# Tuning an antibody against a DUF4102 protein

The starting design is an antibody Fv whose VL sits against strands and loops of a gammaproteobacterial DUF4102 domain-containing protein, while its VH meets a neighboring loop. All structures and binding effects here are computed, and none has been tested experimentally.

Target, possibly a single domain: MSYSQMPLTDAKIKGLRPASTLFRVLDEKGLCIEVPPSGALRWRMRYRFGQREQMLSLGTYPEVSLKQARAQGVARERRAG

Starting design: VH: EVQLVESGGGLIQPGGSLRLSCAASGLDISLYRFSWVRQAPGKGLEWVSVIEFEDKTNYADSVKGRFTISRDNSKNTLYLQMNSLRAEDTAVYYCARIYNNPWSWGQGTLVTVSS VL: DIQMTQSPSSLSASVGDRVTITCQASQDISDWLNWYQQKPGKAPKLLIYDATSLGTGVPSRFSGSGSGTDFTFTISSLQPEDIATYYCQQLYALPYTFGQGTRLEIK

Predicted structure:
């Protein structure tokens, strides 16, 4: 089977179901969507500062669209970079 | 600028019904999640209900079966229908956007349930 | 339900003091935690979201830290206008519970 991550789509995001614990679904370039048990959908962006990984919040879906989250992720990546 | 304005509070007898409204401006409510949060006089904040995108709803146990959150996108207005009111429902009721920028709370509307 | 316990319930401090308020969740909530300020007769106002992020237009003397179960809210230099009650709220799981509040007064 494939180990490759498929980029997110609106259809995939709308089909996500919450579980008993928080999980994340990857998009591209460190962007993911975070799904806590409540089912609220939050965009997260992974950054590294030294040896530590950090996760920044970019807002919630669908108030921040997939396109907007990708654009914000690129902008934040360039500033960090 | 986002504004939320609640209305519909007042004095009502136990067992009565009341509908609160929350008129929104500066955003399209169909795209956002909103909550009702209440505060009994002299007490802390208590989450009451949420309406999600796709109109999924959830409620605190203390109000399940009695309260219904809804929205009318054509009027850009949220509602809280409150039935079978009890004295412990006495509170200031806020509608609030508590999930993303811009965070916003209305000024609140007082509901008093008393004989 | 996730219980949110704030400490202390009230405190008095002088202008210029560093003020620290804590919030403890009964289970891991990651960083799904907000801090609010409520002045008497007013609606709550968002100060900190996602445990550490400063709300838009919020003065930089306010900050938040923590993840998991233990969270700290700090005012680096207390101002007279900071008299209020402060609340934490978790948004990790329904119901979205608040802490009981911390009343802050000036000595």
């Amino acid at each position: 089977m494939s180990y490759s991550q498929m980029p997110l789509t609106d259809a995939k995001i709308k089909g996500l179901r919450p579980a008993s614990t928080l999980f994340r679904v990857l998009d591209e370039k460190g962007l993911c969507i975070e799904v806590p048990p409540s089912g609220a959908l939050r965009w997260r962006m992974r950054y590294r500062f030294g040896q530590r990984e950090q996760m920044l919040s970019l807002g919630t879906y669908p108030e921040v669209s997939l396109k907007q989250a990708r654009a914000q992720g690129v902008a934040r990546e360039r500033r960090a970079g | 600028e986002v504004q939320l304005v609640e209305s519909g509070g007042g004095l009502i007898q136990p067992g009565g019904s009341l509908r609160l409204s929350c008129a929104a401006s500066g955003l399209d409510i169909s795209l956002y999640r909103f909550s009702w949060v209440r505060q009994a006089p002299g007490k802390g904040l208590e989450w009451v209900s949420v309406i999600e995108f796709e109109d999924k709803t959830n409620y605190a146990d203390s109000v399940k079966g009695r309260f219904t959150i809804s929205r009318d996108n054509s009027k850009n207005t949220l509602y809280l229908q409150m039935n079978s009111l009890r004295a412990e429902d006495t509170a200031v009721y806020y509608c609030a956007r508590i999930y993303n920028n811009p965070w916003s709370w209305g000024q609140g509307t007082l509901v008093t349930v008393s004989s | 339900d996730i219980q949110m316990t704030q400490s202390p319930s009230s405190l008095s401090a002088s202008v210029g003091d560093r003020v620290t308020i804590t919030c403890q969740a009964s289970q891991d909530i990651s960083d799904w935690l907000n801090w609010y300020q409520q002045k008497p007769g007013k609606a709550p106002k968002l100060l900190i979201y996602d445990a550490t992020s400063l709300g838009t237009g919020v003065p930089s003397r306010f900050s938040g830290s923590g993840s998991g179960t233990d969270f700290t809210f700090t005012i680096s230099s207390l101002q007279p206008e900071d008299i209020a009650t402060y609340y934490c709220q978790q948004l990790y799981a329904l119901p979205y519970t608040f802490g009981q509040g911390t009343r802050l007064e000036i000595k």

Numbering is sequential along each chain. Binder residues carry VH or VL; all others belong to the target. Each variant is compared with the running best and replaces it only by improving on it.

## 1. VL W32R

VL W32, in CDR-L1, hydrogen-bonds to E34 and rests against E34, P36, A40 and R42. Can arginine take its place?

Result: Predicted affinity falls sharply, with no reliable pose. Arginine could pair with E34, but probably misses the ring's packing and repels R42.

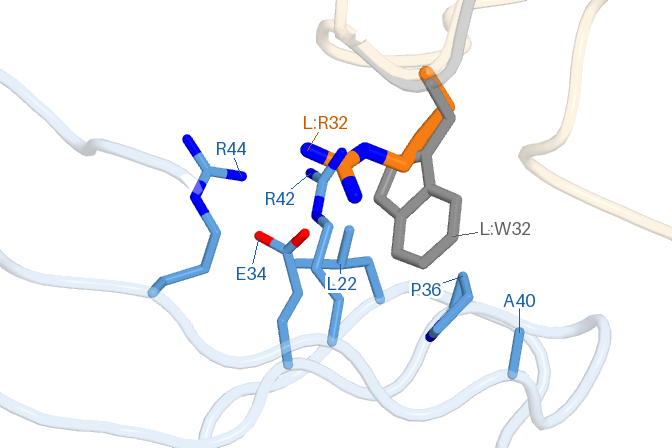
VL W32R overlaid on the earlier pose near E34, P36 and R42, with the old side chain gray, the new orange and target residues blue. Here and below, any dashes link polar atoms that lie close in one sampled model; only those that persist from model to model count as bonds in the text.

## 2. VL W32V

What if the same tryptophan becomes a small, hydrophobic valine?

Result: Again predicted affinity falls steeply, and placement is uncertain. Valine cannot hydrogen-bond to E34 and is probably too short to span the patch.

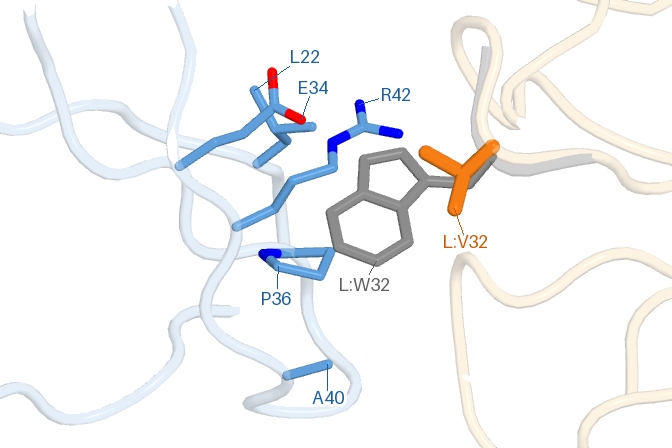
VL W32V overlaid on the earlier pose beside E34, P36 and R42.

## 3. VL L94Y

VL L94, in CDR-L3, leans on S38. What does tyrosine do here?

Result: Predicted affinity holds steady. Tyrosine keeps the contact and hydrogen-bonds to the S38 backbone, perhaps merely replacing a bond to water.

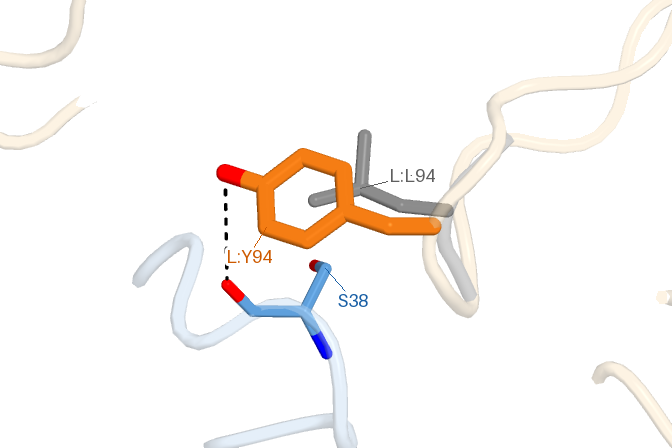
VL L94Y beside S38.

## 4. VL W32N

Can asparagine, a hydrogen-bond donor, stand in for VL W32 against E34?

Result: Predicted affinity falls a long way, and no dependable pose emerges. A donor without a broad ring seems insufficient.

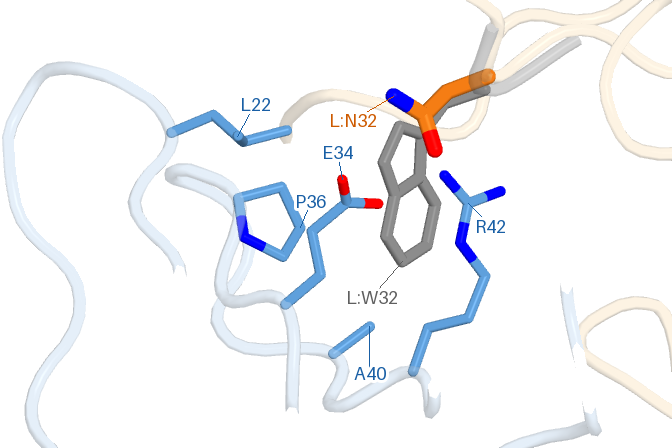
VL W32N overlaid on the earlier pose near E34, P36 and R42.

## 5. VL Y92R

VL Y92, in CDR-L3, hydrogen-bonds to the L22 backbone and lies against L22, P36 and P37, while its own backbone bonds to S38. How does arginine fare?

Result: The pose becomes uncertain and predicted affinity falls sharply. A flexible, charged chain probably fits this nonpolar patch poorly.

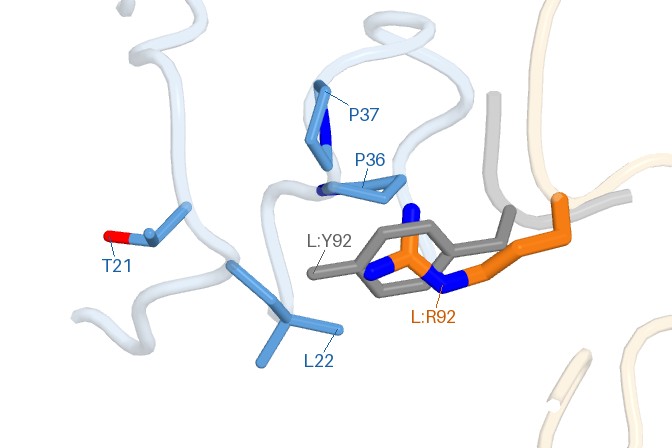
VL Y92R with T21, L22, P36 and P37.

## 6. VL Y92W

Does tryptophan suit the L22 and proline patch that VL Y92 occupies?

Result: Predicted affinity falls heavily, without a trustworthy pose. Aromaticity is apparently not enough; tyrosine's shape and hydroxyl may both matter.

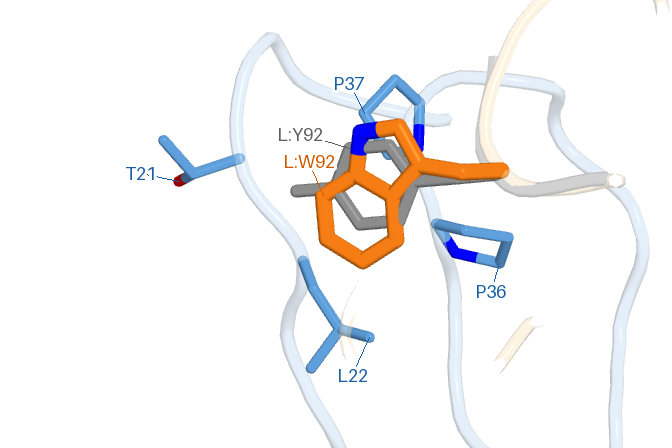
VL Y92W with T21, L22, P36 and P37.

## 7. VH R33Y

VH R33, in CDR-H1, forms a salt bridge with E63 and a hydrogen bond to the Y61 backbone. What happens with tyrosine?

Result: Predicted affinity barely moves. Tyrosine touches A40 instead, so either the new packing compensates or the polar contacts contribute little.

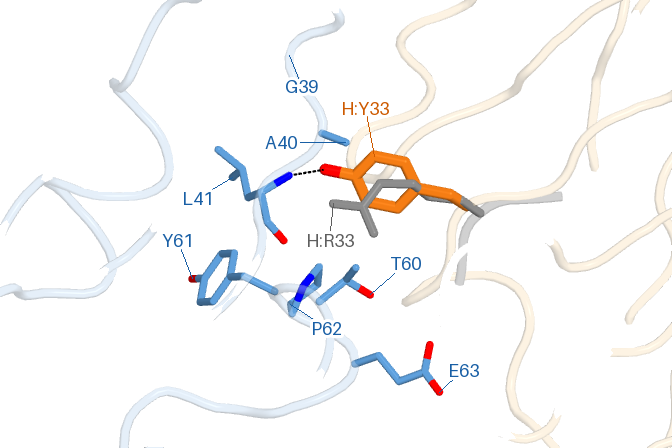
VH R33Y near A40, Y61 and E63.

## 8. VL D31W

VL D31, in CDR-L1, makes salt bridges with R42 and R44 but sits near the like-charged E34. Is tryptophan a better match?

Result: A large fall in predicted affinity comes with an unresolved pose. Losing both bridges likely outweighs any relief from repulsion.

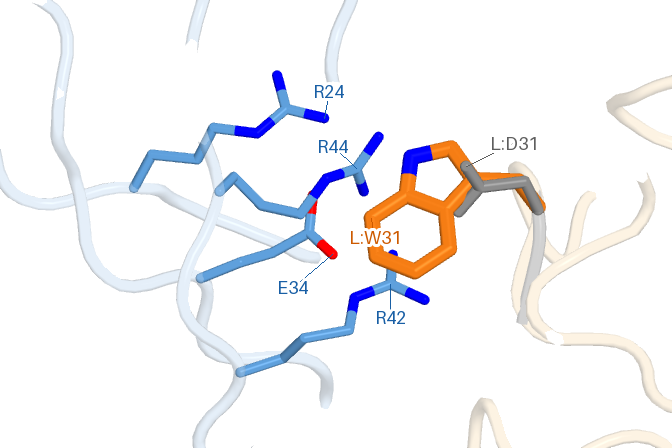
VL D31W overlaid on the earlier pose near E34, R42 and R44.

## 9. VL D31Y

Could tyrosine's hydroxyl serve R42 and R44 in place of VL D31?

Result: Predicted affinity falls steeply, with no convincing placement. The arginines appear to want negative charge, though both substitutions also add bulk.

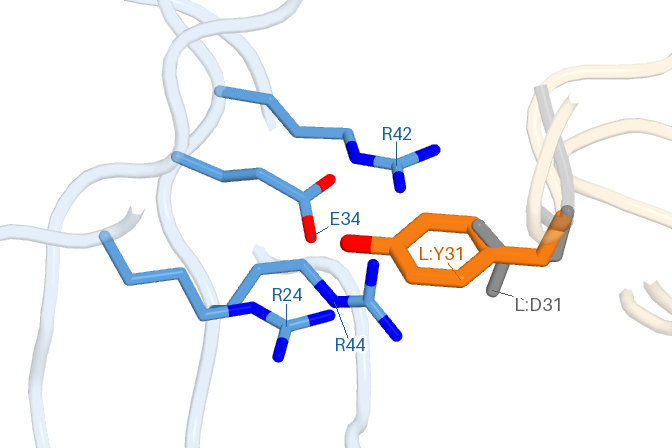
VL D31Y overlaid on the earlier pose near E34, R42 and R44.

## 10. VL W32E

VL W32 touches both R42 and E34. How does glutamate do between them?

Result: Predicted affinity falls sharply and the pose is unreliable. Attraction to R42 probably cannot offset the missing ring and repulsion from E34.

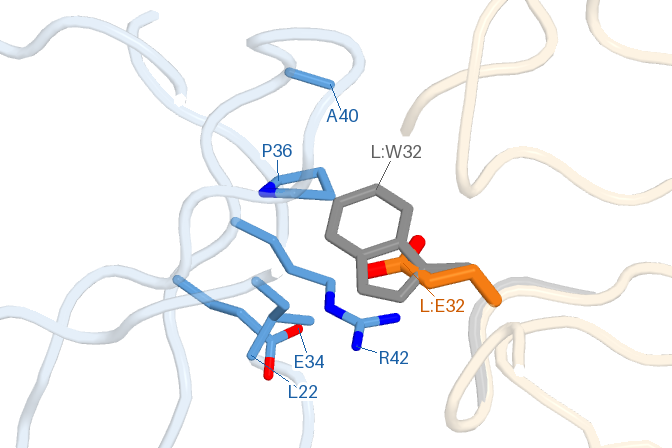
VL W32E overlaid on the earlier pose near E34, P36 and R42.

## 11. VH Y99K

VH Y99, in CDR-H3, only grazes T60. What does lysine bring?

Result: Predicted affinity is essentially unchanged. Lysine reaches E63 while VH R33 loses its bonds to Y61 and E63, so the effects may cancel.

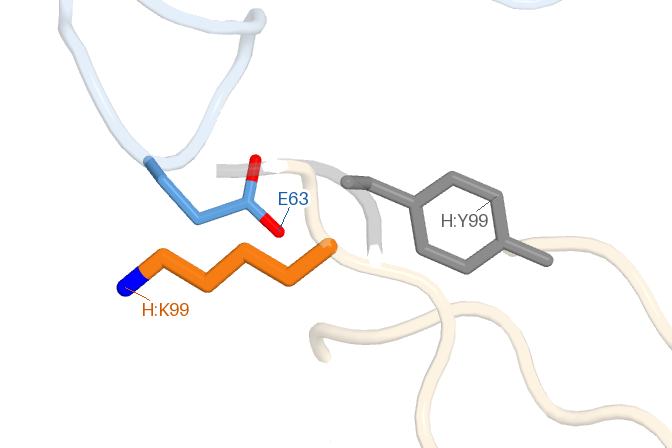
VH Y99K beside E63.

## 12. VH Y32L

VH Y32, in CDR-H1, rests on E63. What follows from trimming it to leucine?

Result: Predicted affinity rises, making this the running best. Leucine still touches E63, and VH R33 loses its salt bridge there. These contacts do not explain the gain.

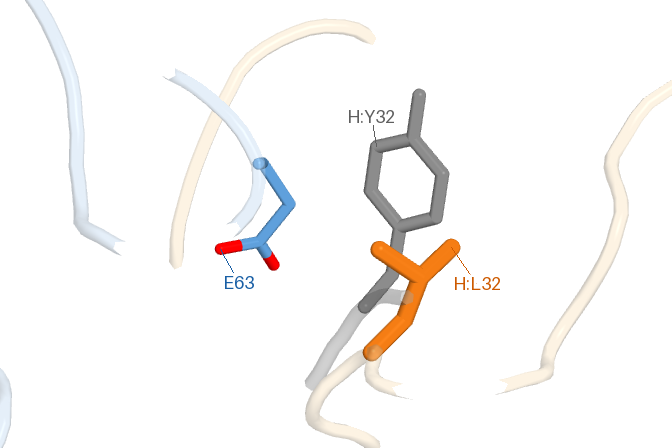
VH Y32L beside E63.

## 13. VL W32E

VL W32 still covers E34, P36, A40 and R42. How does glutamate fare with VH L32 present?

Result: Predicted affinity falls, though less drastically than before. Glutamate touches P36 and bridges to R42, but lies near E34's like charge. Contacts also disappear from VH F53 to Y61, VL D50 to R42 and VL L91 to S38. The salt bridge seems a poor trade for the ring.

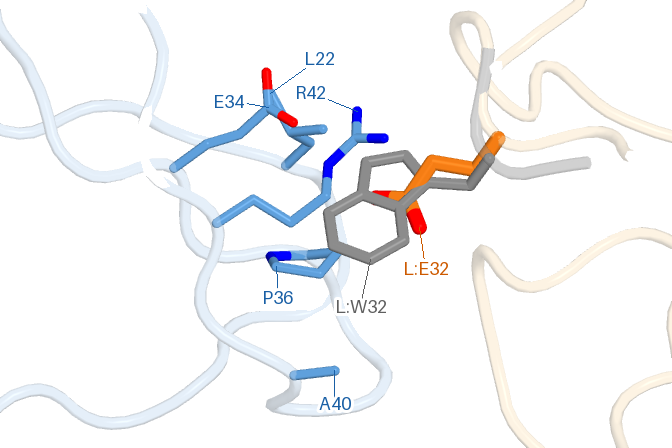
VL W32E among E34, P36 and R42.

## 14. VH R97E

In the running best, VH R97 of CDR-H3 forms a salt bridge with E63. What does reversing its charge do?

Result: Predicted affinity falls greatly. The binder adopts a different pose, with the glutamate touching and hydrogen-bonding to Y3. Repulsion from E63 may disfavor the original arrangement.

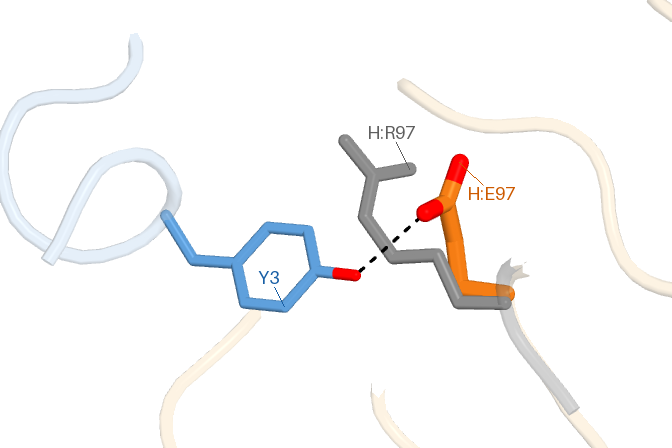
VH R97E near Y3, with the old binder overlaid on the new pose.

## 15. VL W32Y

Can tyrosine take over VL W32's packing and its hydrogen bond to E34?

Result: Predicted affinity rises, and the substitution joins VH Y32L in the running best. Tyrosine keeps the E34 bond and the packing on E34, P36 and R42, exchanging A40 for L22. VL D50's packing on R42 and VL L91's backbone bond to S38 are lost. Of the residues tried here, only tryptophan and tyrosine combine a ring with a donor, and the smaller ring may fit better.

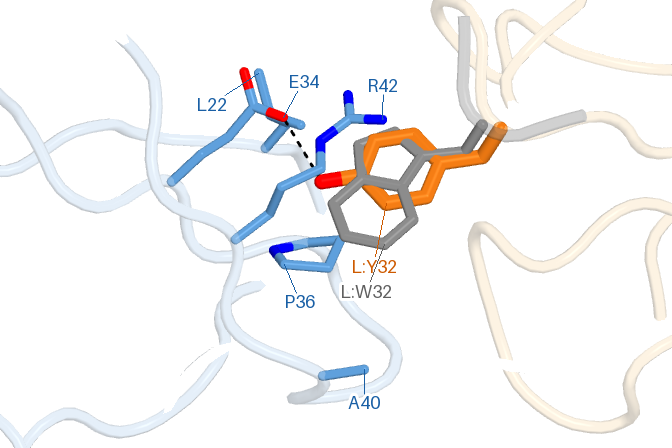
VL W32Y among L22, E34, P36 and R42.

## 16. VH P102R

VH P102, in CDR-H3, has no lasting contact with the target. Does arginine there matter?

Result: Predicted affinity rises, so the substitution is carried forward. Arginine makes no stable contact either, but VH F53 and VH Y99 now touch E63, and VH N100 touches G59. Meanwhile VH L32 and VH R97 lose their E63 contacts. Removing proline's backbone constraint may let the loop settle differently.

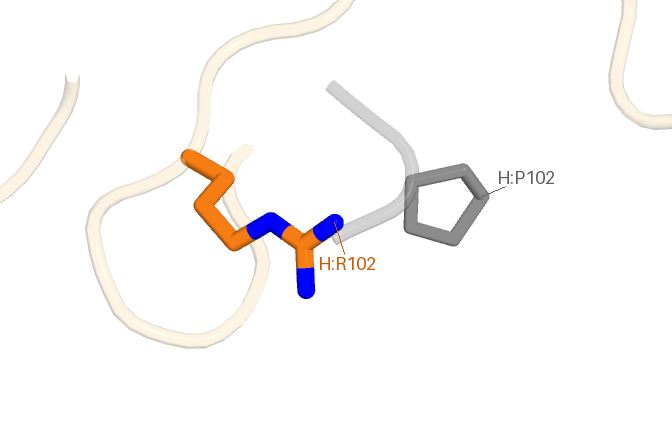
VH P102R with the old binder overlaid on the new pose and no target residue close enough to draw.

## 17. VH F53Q

VH F53, in CDR-H2, now lies against P62 and E63. How does glutamine compare?

Result: Predicted affinity stays level. Glutamine keeps the P62 contact and hydrogen-bonds to E63, suggesting that polar bonding can substitute for ring packing here.

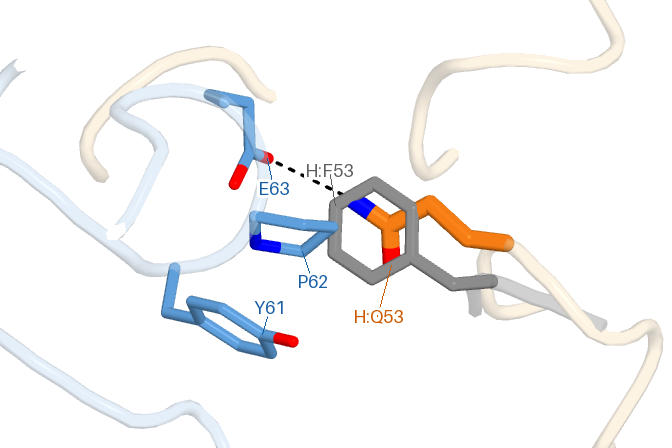
VH F53Q beside Y61, P62 and E63.

## 18. VH N101R

VH N101, in CDR-H3, only brushes R42 and T60. What does arginine's longer reach change?

Result: There is little change in predicted affinity. Arginine hydrogen-bonds to S57 and T60, but presses against the like-charged R42, and VL D31 loses its bridge to R44. Gains and costs plausibly balance.

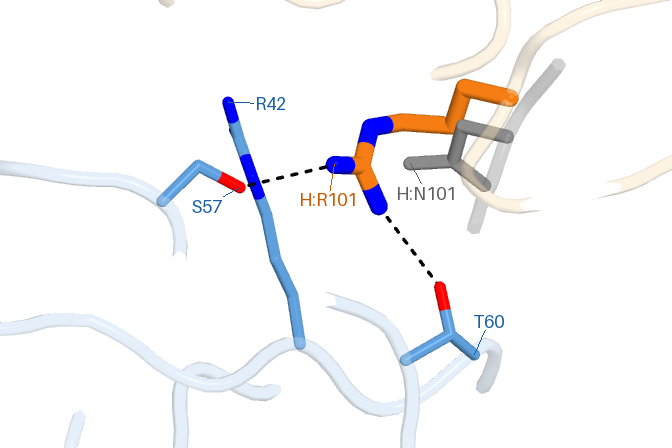
VH N101R near R42, S57 and T60.

## What this target wants

The best design carries VH Y32L/VL W32Y/VH P102R. Its modeled interface is confident, and its predicted affinity is far above that of the start.

Final design: VH: EVQLVESGGGLIQPGGSLRLSCAASGLDISLLRFSWVRQAPGKGLEWVSVIEFEDKTNYADSVKGRFTISRDNSKNTLYLQMNSLRAEDTAVYYCARIYNNRWSWGQGTLVTVSS VL: DIQMTQSPSSLSASVGDRVTITCQASQDISDYLNWYQQKPGKAPKLLIYDATSLGTGVPSRFSGSGSGTDFTFTISSLQPEDIATYYCQQLYALPYTFGQGTRLEIK

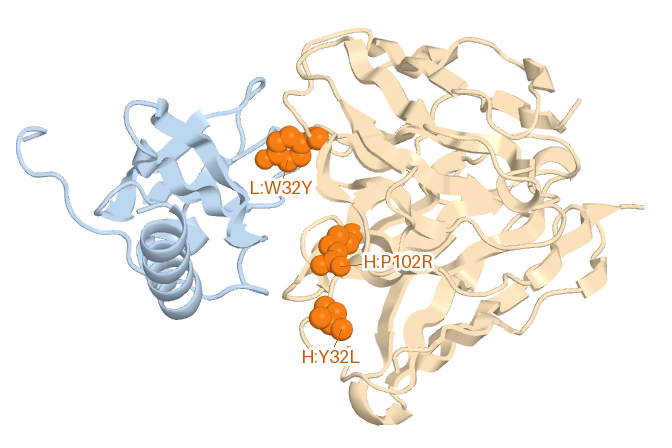
The final complex, with the target pale blue, the binder pale orange and substituted side chains as orange spheres.

The predictions favor an interface anchored by VL. VL 32 needs an aromatic ring that covers P36 and R42 and hydrogen-bonds to E34, with tyrosine the best tried. VL 92 favors tyrosine against L22 and P37. Aspartate at VL 31 pairs with R42 and R44. VL D50 also bridges to R42 and VL Y96 touches S38, though neither was varied.

Along the G59 to E63 loop, VH is more forgiving. VH F53, VH Y99 and VH N100 make the final contacts, while leucine at VH 32 and arginine at VH 102 appear to help indirectly.

Avoid small or charged residues at VL 32, bulky neutral rings at VL 31, arginine or tryptophan at VL 92, and negative charge at VH 97. New hydrogen bonds alone, as at VL 94, VH 53 and VH 101, bring no clear predicted gain.